The surface covered by the binder ran from a helix of the target, through the following loop, to its C-terminal strand, and took in a short stretch near the N-terminus. The target was small ribosomal subunit protein uS10 from Katanobacteria, and the design was a 68-residue minibinder. All structures and binding effects described here were computed, not measured.

Target sequence: MAKENNNKKDNNNKLRVKLKSYDVGTIDQSTQRIVDVAIRTGAKISGPVPLPTRVEIFSYQRAANNDKRSFEQFERRTHNRIIDILDPTANTIAELSNLKLPTGVGITIKS

Starting binder: GGEEEEEEEEEEEEEEEEEEKKSQIRFLMYLIKYLKKLIEKNAGNEKKRKEYIKMIKKLIKMIKKLLQ

Predicted starting complex, target first:
């Protein structure tokens, strides 16, 4: 009935890396680089998980009523990825710090 | 003409480099926060604490270089 060790689960440290970008190629490349670093350093990875793409539509109507078949539309897609790095080591963090991130990728880290 | 075009191109490259530096600094700051949490969790392990502090100092130096 004795509770000996209430903190064993604290050994599972997790870094949740959230990536945002308008460019699919850039976000996928950044995601792969992070995954490669984690694997090379012996950390475990959960993901990457693609979150729903946010789509923003900007529509312009021409003043003429004659051409209803044609609208001018602009789309902006924001891609989201989440990567959970489980039990990152000191080497994992060192390698991540040396990683150069391309412009246009927004990164948020929660732990 | 051409001198103004060359200056505009240089400004665009400088703005892109500045954005990359800001993004990298933000990333390094997140890593520093994580290392600080590890130091608090390992209060009884002096060896790990020294290692994490050394890494934080390295990250701060990297940030200072980016800010130059």
């Amino acid at each position: 009935m004795a509770k000996e060790n209430n903190n064993k689960k604290d050994n599972n440290n997790k870094l949740r890396v959230k990536l945002k970008s308008y460019d699919v190629g850039t976000i996928d490349q950044s995601t792969q680089r992070i995954v490669d670093v984690a694997i090379r350093t012996g950390a475990k990875i959960s993901g990457p998980v693609p979150l729903p793409t946010r789509v923003e539509i900007f529509s312009y109507q021409r003043a003429a009523n004659n051409d209803k078949r044609s609208f001018e539309q602009f789309e902006r897609r924001t891609h989201n990825r989440i990567i959970d790095i489980l039990d990152p080591t000191a080497n994992t963090i060192a390698e991540l710090s040396n990683l150069k991130l391309p412009t246009g990728v927004g990164i948020t880290i929660k732990s | 003409g051409g001198e103004e075009e060359e200056e505009e191109e240089e400004e665009e490259e400088e703005e892109e480099e500045e954005e990359e530096k800001k993004s990298q600094i933000r990333f390094l700051m997140y890593l520093i926060k994580y290392l600080k949490k590890l130091i608090e969790k390992n209060a009884g392990n002096e060896k790990k604490r020294k290692e994490y502090i050394k890494m934080i100092k390295k990250l701060i130096k990297m940030i200072k270089k980016l800010l130059q």

Each trial changed the template, meaning the best binder so far, and was compared with it. The starting design could not be placed reliably on the target, so its residues had no assignable contacts.

Trial 1 made Tyr30Ile/Leu31His in the binder's first helix. The pair was expected to weaken the complex and was dropped. The variant had no dependable placement either, so contacts could not explain the loss.

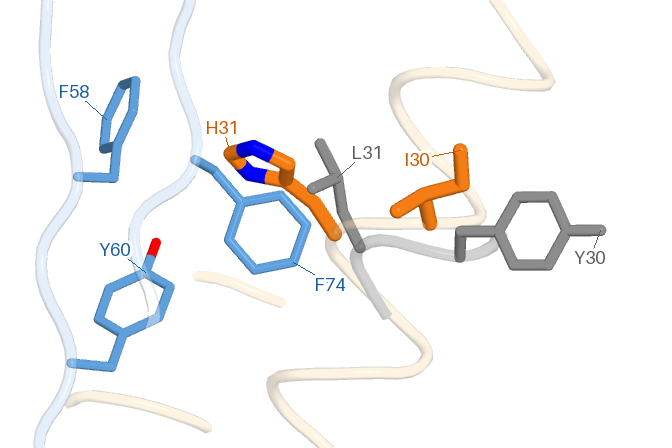
Tyr30Ile/Leu31His near target Phe58, Tyr60 and Phe74, with the old binder laid onto the new pose (old side chains gray, new ones orange, target residues blue). Dashes in these pictures mark polar contacts in a single prediction; some don't hold up in repeat predictions, and the text doesn't count them.

Trial 2 removed a negative charge near the binder's N-terminus with Glu5Ser. When this was modeled, the complex was essentially unaffected, and the binder's position remained uncertain. The template kept Glu5.

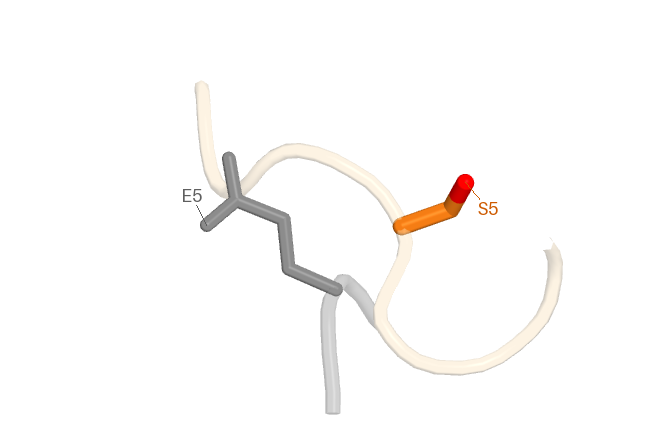
Glu5Ser, with no target residue close enough to draw.

Trial 3, Glu20Ser/Lys41Gln, replaced two charged side chains of the first helix with neutral polar ones. The variant was predicted to bind about as well as the template and was not kept. Ser20 grazed target Leu101 and Thr103, and Gln41 grazed target Asn13, contacts that were presumably too light to matter.

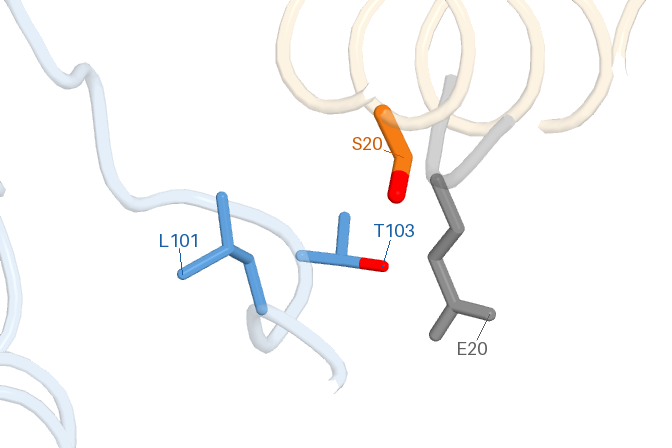
Glu20Ser beside target Leu101 and Thr103.

Trial 4, Glu20Leu/Lys37Phe, exchanged two charges on the same helix for hydrophobic groups. Per the model, this probably lowered affinity, and the template stood. No trustworthy pose emerged to show why.

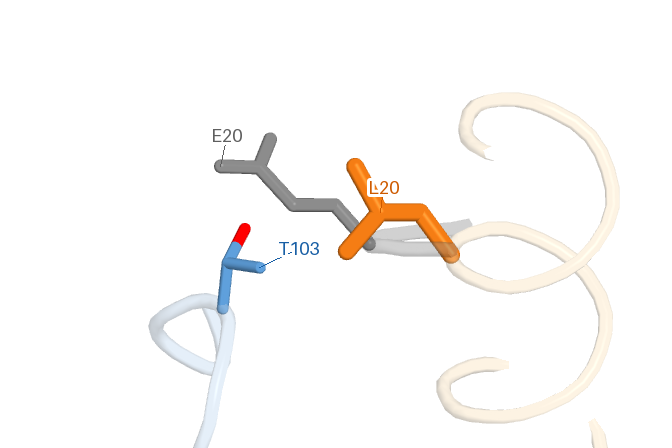
Glu20Leu beside target Thr103.

Trial 5 made two hydrophobic positions of the first helix more polar with Phe27Gln/Leu35Tyr. The variant performed worse than the template in the prediction and was set aside. Losing nonpolar character may have hurt, but the placement was too uncertain to confirm it.

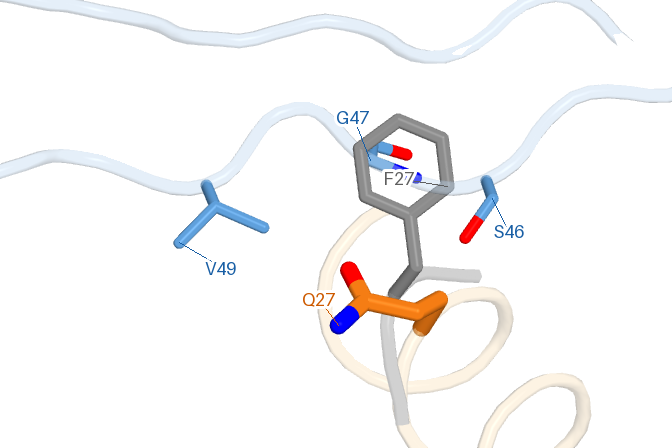
Phe27Gln near target Ser46, Gly47 and Val49, with the old binder laid onto the new pose.

Trial 6 tested Leu35Phe alone, keeping the position hydrophobic while enlarging it. Incorporating it was predicted to reduce affinity, so Leu35 stayed. The pose was again unresolved, though this and the previous trial hinted that an aromatic ring suited the position poorly.

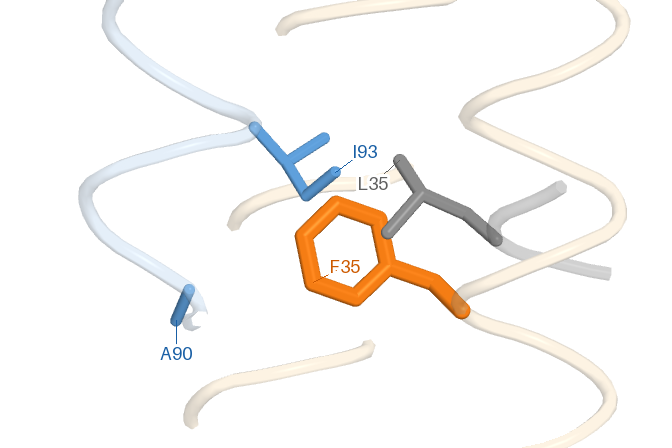
Leu35Phe near target Ala90 and Ile93.

Trial 7, Glu20Arg/Glu51Ile, reversed a charge on the first helix and removed one from the second. The pair was expected to strengthen the complex greatly, and it became the template. The binder now had a defined pose, with Arg20 brushing the target loop at Leu101, Pro102 and Thr103, while Ile51 made no lasting target contact. Such light contacts did not explain so large a gain. Removing acidic groups from a glutamate-rich binder, or steadying its helices, may have helped, but neither change was tested alone.

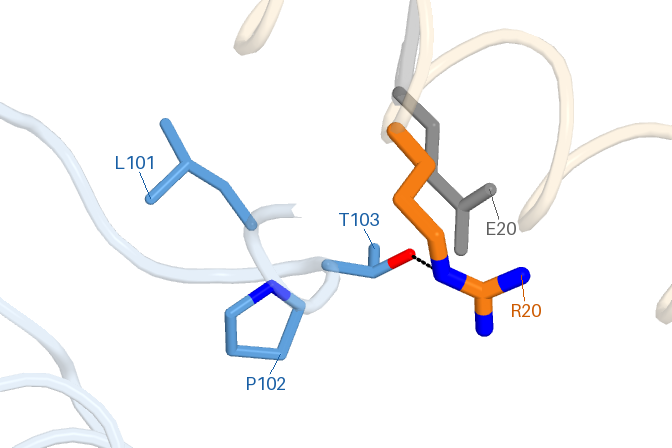
Glu20Arg beside target Leu101, Pro102 and Thr103.

Trial 8 made Phe27Ile/Met62Arg. On the first helix, Phe27 had rested against target Leu96, Leu101, Ile107 and Ile109, and on the second, Met62 had lain against target Ser97. When the pair was modeled, the complex was stabilized, and both changes were carried forward. Ile27 retained only target Ile107, while Arg62 hydrogen-bonded to the backbone of target Ser97 and to target Asn98. Elsewhere, binder Gln24 lost its bonds to the target backbone at Leu99 and Leu101, and binder Met55 left target Ala94. Arginine's reach to the polar end of the target helix may have outweighed these losses, although the two changes could not be separated.

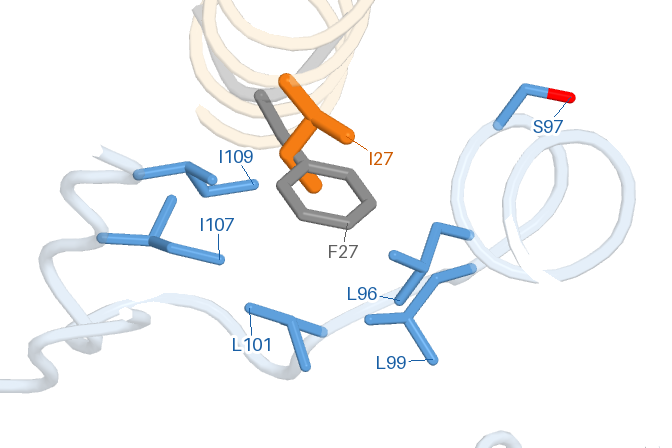
Phe27Ile among target Leu96, Ser97, Leu99, Leu101, Ile107 and Ile109.

Trial 9 made Ser23Arg on the first helix, where the short serine had only just reached target Val105 and Ile107. This variant was predicted to bind better and became the template. Arg23 hydrogen-bonded to the target backbone at Leu101, Pro102 and Val105 and lay against target Leu101 and Ile107. Binder Arg20 also traded its packing against target Thr103 for a hydrogen bond, and binder Arg62 settled against target Ser97. Arginine probably suited position 23 because its guanidinium group could donate bonds to the loop's carbonyls while its aliphatic stem covered the neighboring nonpolar side chains.

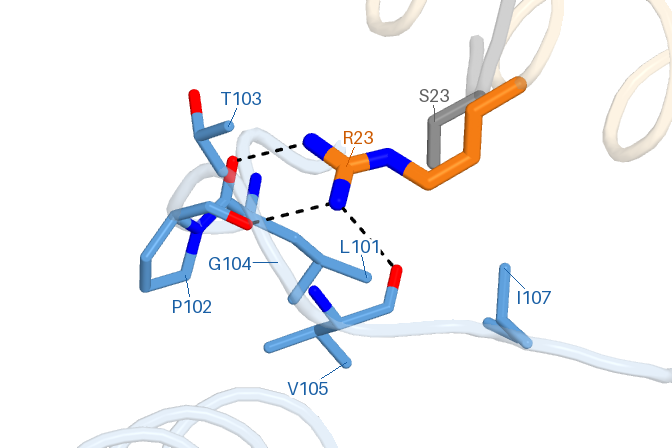
Ser23Arg with target Leu101, Pro102, Thr103, Gly104, Val105 and Ile107.

Trial 10 made Arg20Leu/Leu59Phe. Arg20 had been bonded to target Thr103, and Leu59, on the second helix, had skimmed target Ser97. Per the model, the pair probably boosted affinity, and both changes were kept. Leu20 stayed in faint contact with target Thr103, while Phe59 pressed against target Ile93 and Ser97. Binder Leu35 and Met55 gained packing against target Ile93 and Ala94, respectively, and binder Leu28 loosened from target Ser97. Fuller coverage of the target helix was a plausible cause, though Phe59 was not isolated. Leu20 had also appeared in the unfavorable pair of trial 4, so it was not clearly an asset itself.

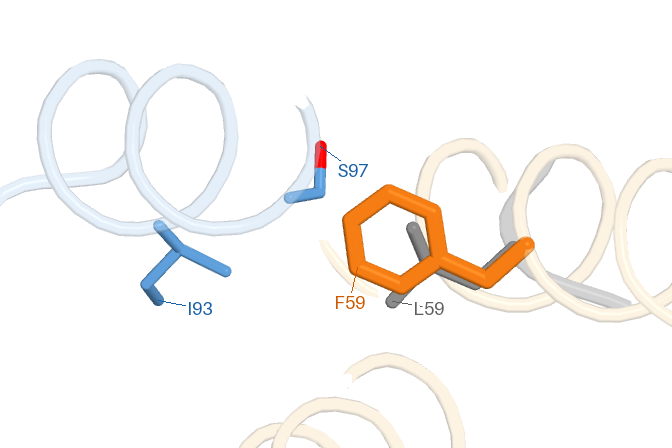
Leu59Phe beside target Ile93 and Ser97.

Trial 11 made Met55Tyr/Phe59Val on the second helix. Met55 had covered target Ala90, Ile93 and Ala94, and Phe59 had covered target Ile93 and Ser97. The variant was computed to perform far worse than the template and was discarded. It could no longer be placed reliably. Tyrosine may have been too bulky where flexible methionine had fitted, and valine too short to replace the ring.

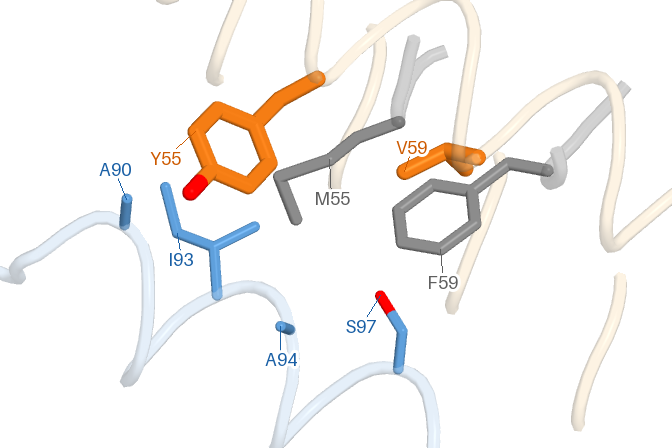
Met55Tyr/Phe59Val with target Ala90, Ile93, Ala94 and Ser97.

Trial 12 made Lys37Phe/Leu67Met. Lys37 had hydrogen-bonded to the backbone of the target's terminal Ser111, while Leu67, near the binder's C-terminus, had no regular target partner. Incorporating the pair was predicted to leave affinity about the same, and it was not adopted. Phe37 gave up the bond and brushed target Asn12, and Met67 remained unengaged. The lysine's bond therefore seemed to contribute little.

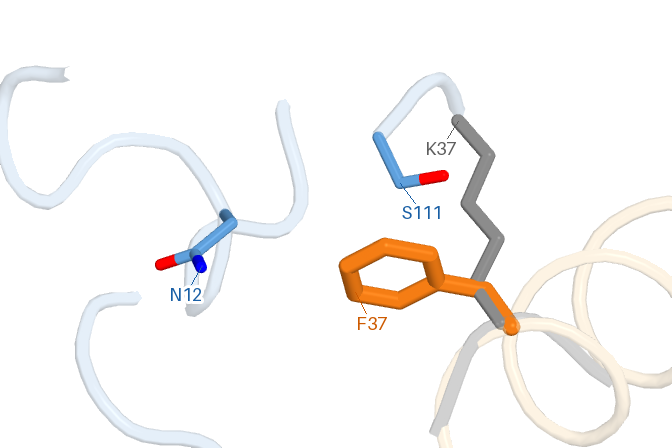
Lys37Phe near target Asn12 and Ser111.

Trial 13 made Arg23Tyr/Leu28Lys. Arg23 had bonded to the target loop's backbone and covered target Leu101 and Ile107, while Leu28, also on the first helix, had grazed target Ser97. The pair was expected to weaken the complex severely and was rejected. Tyr23 kept the packing but exchanged arginine's bonds for a bond to the backbone of target Leu99. Lys28 bonded to the backbone of target Ser97, while binder Gln24 and Arg62 lost their bonds to that residue. Tyrosine probably could not satisfy the loop as arginine had, and lysine may have displaced useful partners from the target helix.

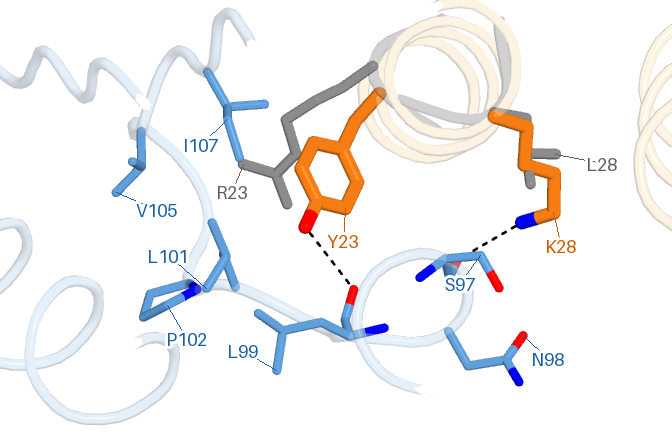
Arg23Tyr/Leu28Lys with target Ser97, Asn98, Leu99, Leu101, Pro102, Val105 and Ile107.

Trial 14, Arg23Met/Leu38Thr, replaced the same loop-binding arginine and a first-helix leucine that had lightly touched target Asn13 and Ile93. When this was modeled, the complex was destabilized, and the template stood. Met23 lay against target Leu101 without hydrogen bonds, and Thr38 brushed only target Asn13. Binder Leu28 gained packing against target Ser97, but binder Gln24 and Lys41 lost their bonds to target Ser97 and Asn13, respectively. Together with the serine and tyrosine results, this suggested that packing alone could not replace arginine's bonds, though Thr38 may have shared the blame.

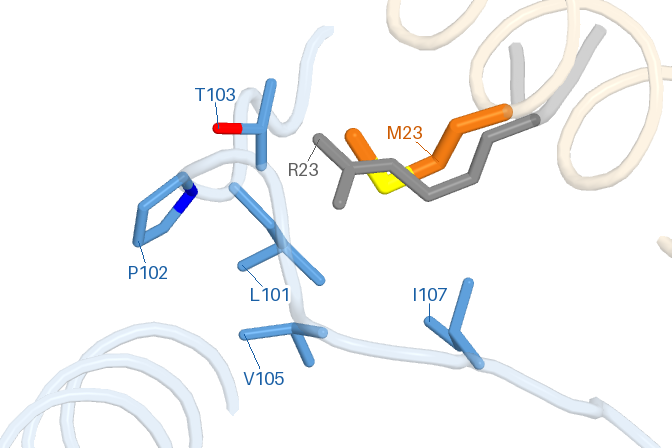
Arg23Met with target Leu101, Pro102, Thr103, Val105 and Ile107.

Trial 15 made Glu16Asp/Leu31Arg on the first helix. Glu16 had only skirted target Thr103, whereas Leu31 had sat against target Ile93, Leu96 and Ser97. The variant was predicted to bind far worse and was dropped. It had no reliable pose. Forcing a charge into a largely hydrophobic patch was the likelier cause, although aspartate could also have weakened the binder's helix.

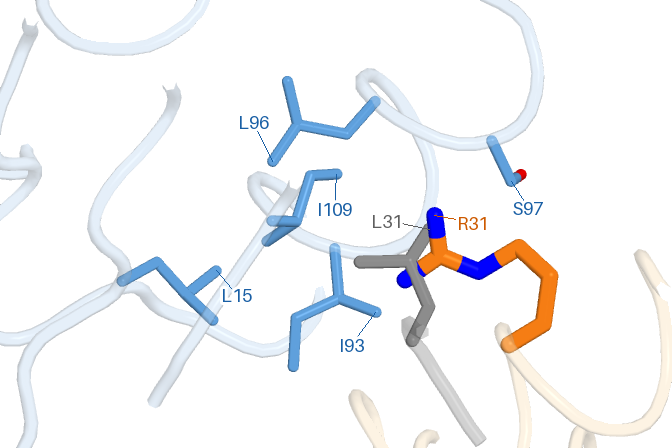
Leu31Arg among target Leu15, Ile93, Leu96, Ser97 and Ile109, with the variant laid onto the earlier design's pose.

Trial 16, Leu35Ala/Lys37Ser, shortened the leucine that had rested against target Ile93 and the lysine that had bonded to target Ser111. Per the model, this probably did little to affinity, and the template was retained. Neither new residue held a target contact. Binder Tyr52 gained packing against target Ala90, while binder Met55 lost target Ala94. Both original contacts appeared dispensable, perhaps because other binder residues also covered target Ile93 and the lysine's bond lay at the rim.

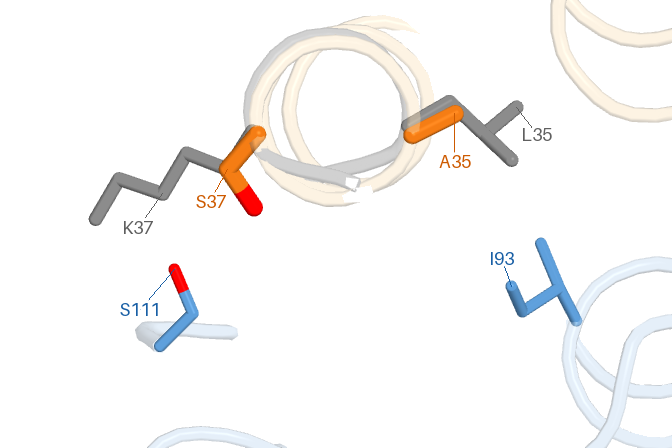
Leu35Ala/Lys37Ser near target Ile93 and Ser111.

Trial 17 made Gln24Glu/Tyr30Ile on the first helix. Gln24 had hydrogen-bonded to the backbone of target Ser97, and Tyr30 had lain across the target strand at Thr108 and Ile109. The variant performed far worse than the template in the prediction and was not kept. Glu24 had no persistent target contact, Ile30 reached only target Ile109, and binder Arg62 lost its bond to the side chain of target Ser97. Charged glutamate cannot donate a hydrogen bond to a carbonyl as glutamine can, and isoleucine covered less of the strand, so either change could have contributed.

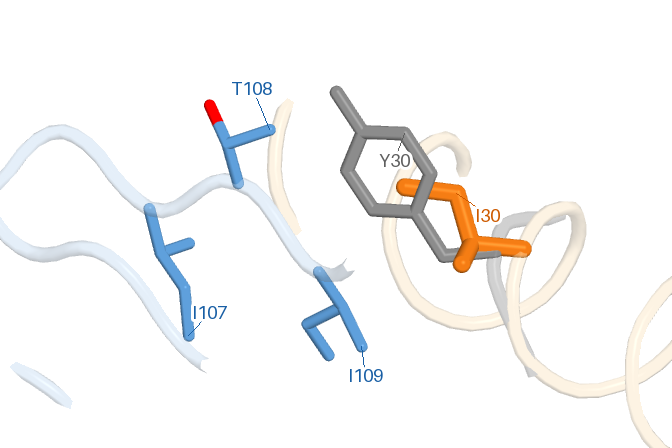
Tyr30Ile beside target Ile107, Thr108 and Ile109.

The best design overall came from trial 10 and was predicted to bind far better than the start. It carried Glu20Leu/Ser23Arg/Phe27Ile/Glu51Ile/Leu59Phe/Met62Arg.

Final binder: GGEEEEEEEEEEEEEEEEELKKRQIRILMYLIKYLKKLIEKNAGNEKKRKIYIKMIKKFIKRIKKLLQ

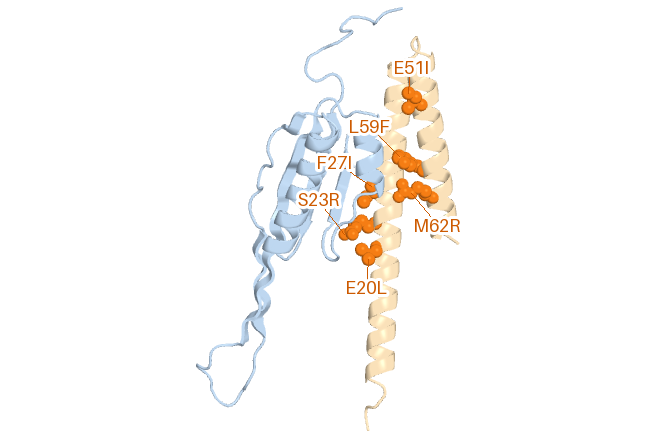
The whole final complex, with the target pale blue, the binder pale orange and the side chains that differ from the start as orange spheres.

On this target, the predictions favored a hydrophobic center bordered by hydrogen-bond donors. Binder Leu31, Met55 and Phe59 supplied nonpolar cover for the target helix around Ile93, while binder Ile27 and the aromatic Tyr30 covered the target strand from Ile107 to Ile109. Binder Tyr34, never varied, lay against target Asn13, Leu15, Pro88, Ile93 and Ser111. Among the binder's donors, Arg23 had the clearest support, having improved predicted binding on its own while engaging the target loop's backbone. Binder Gln24 bonded to target Ser97, and binder Arg62 to target Ser97 and Asn98. Binder positions 35 and 37 tolerated small residues.

The predictions disfavored an aromatic ring at binder position 35, at least in the starting design. They also went against variants that replaced Arg23, put a polar or charged residue at 31, placed glutamate at 24 or lysine at 28, removed the ring at 30, or combined a larger residue at 55 with a smaller one at 59, although each of those warnings rested on paired changes.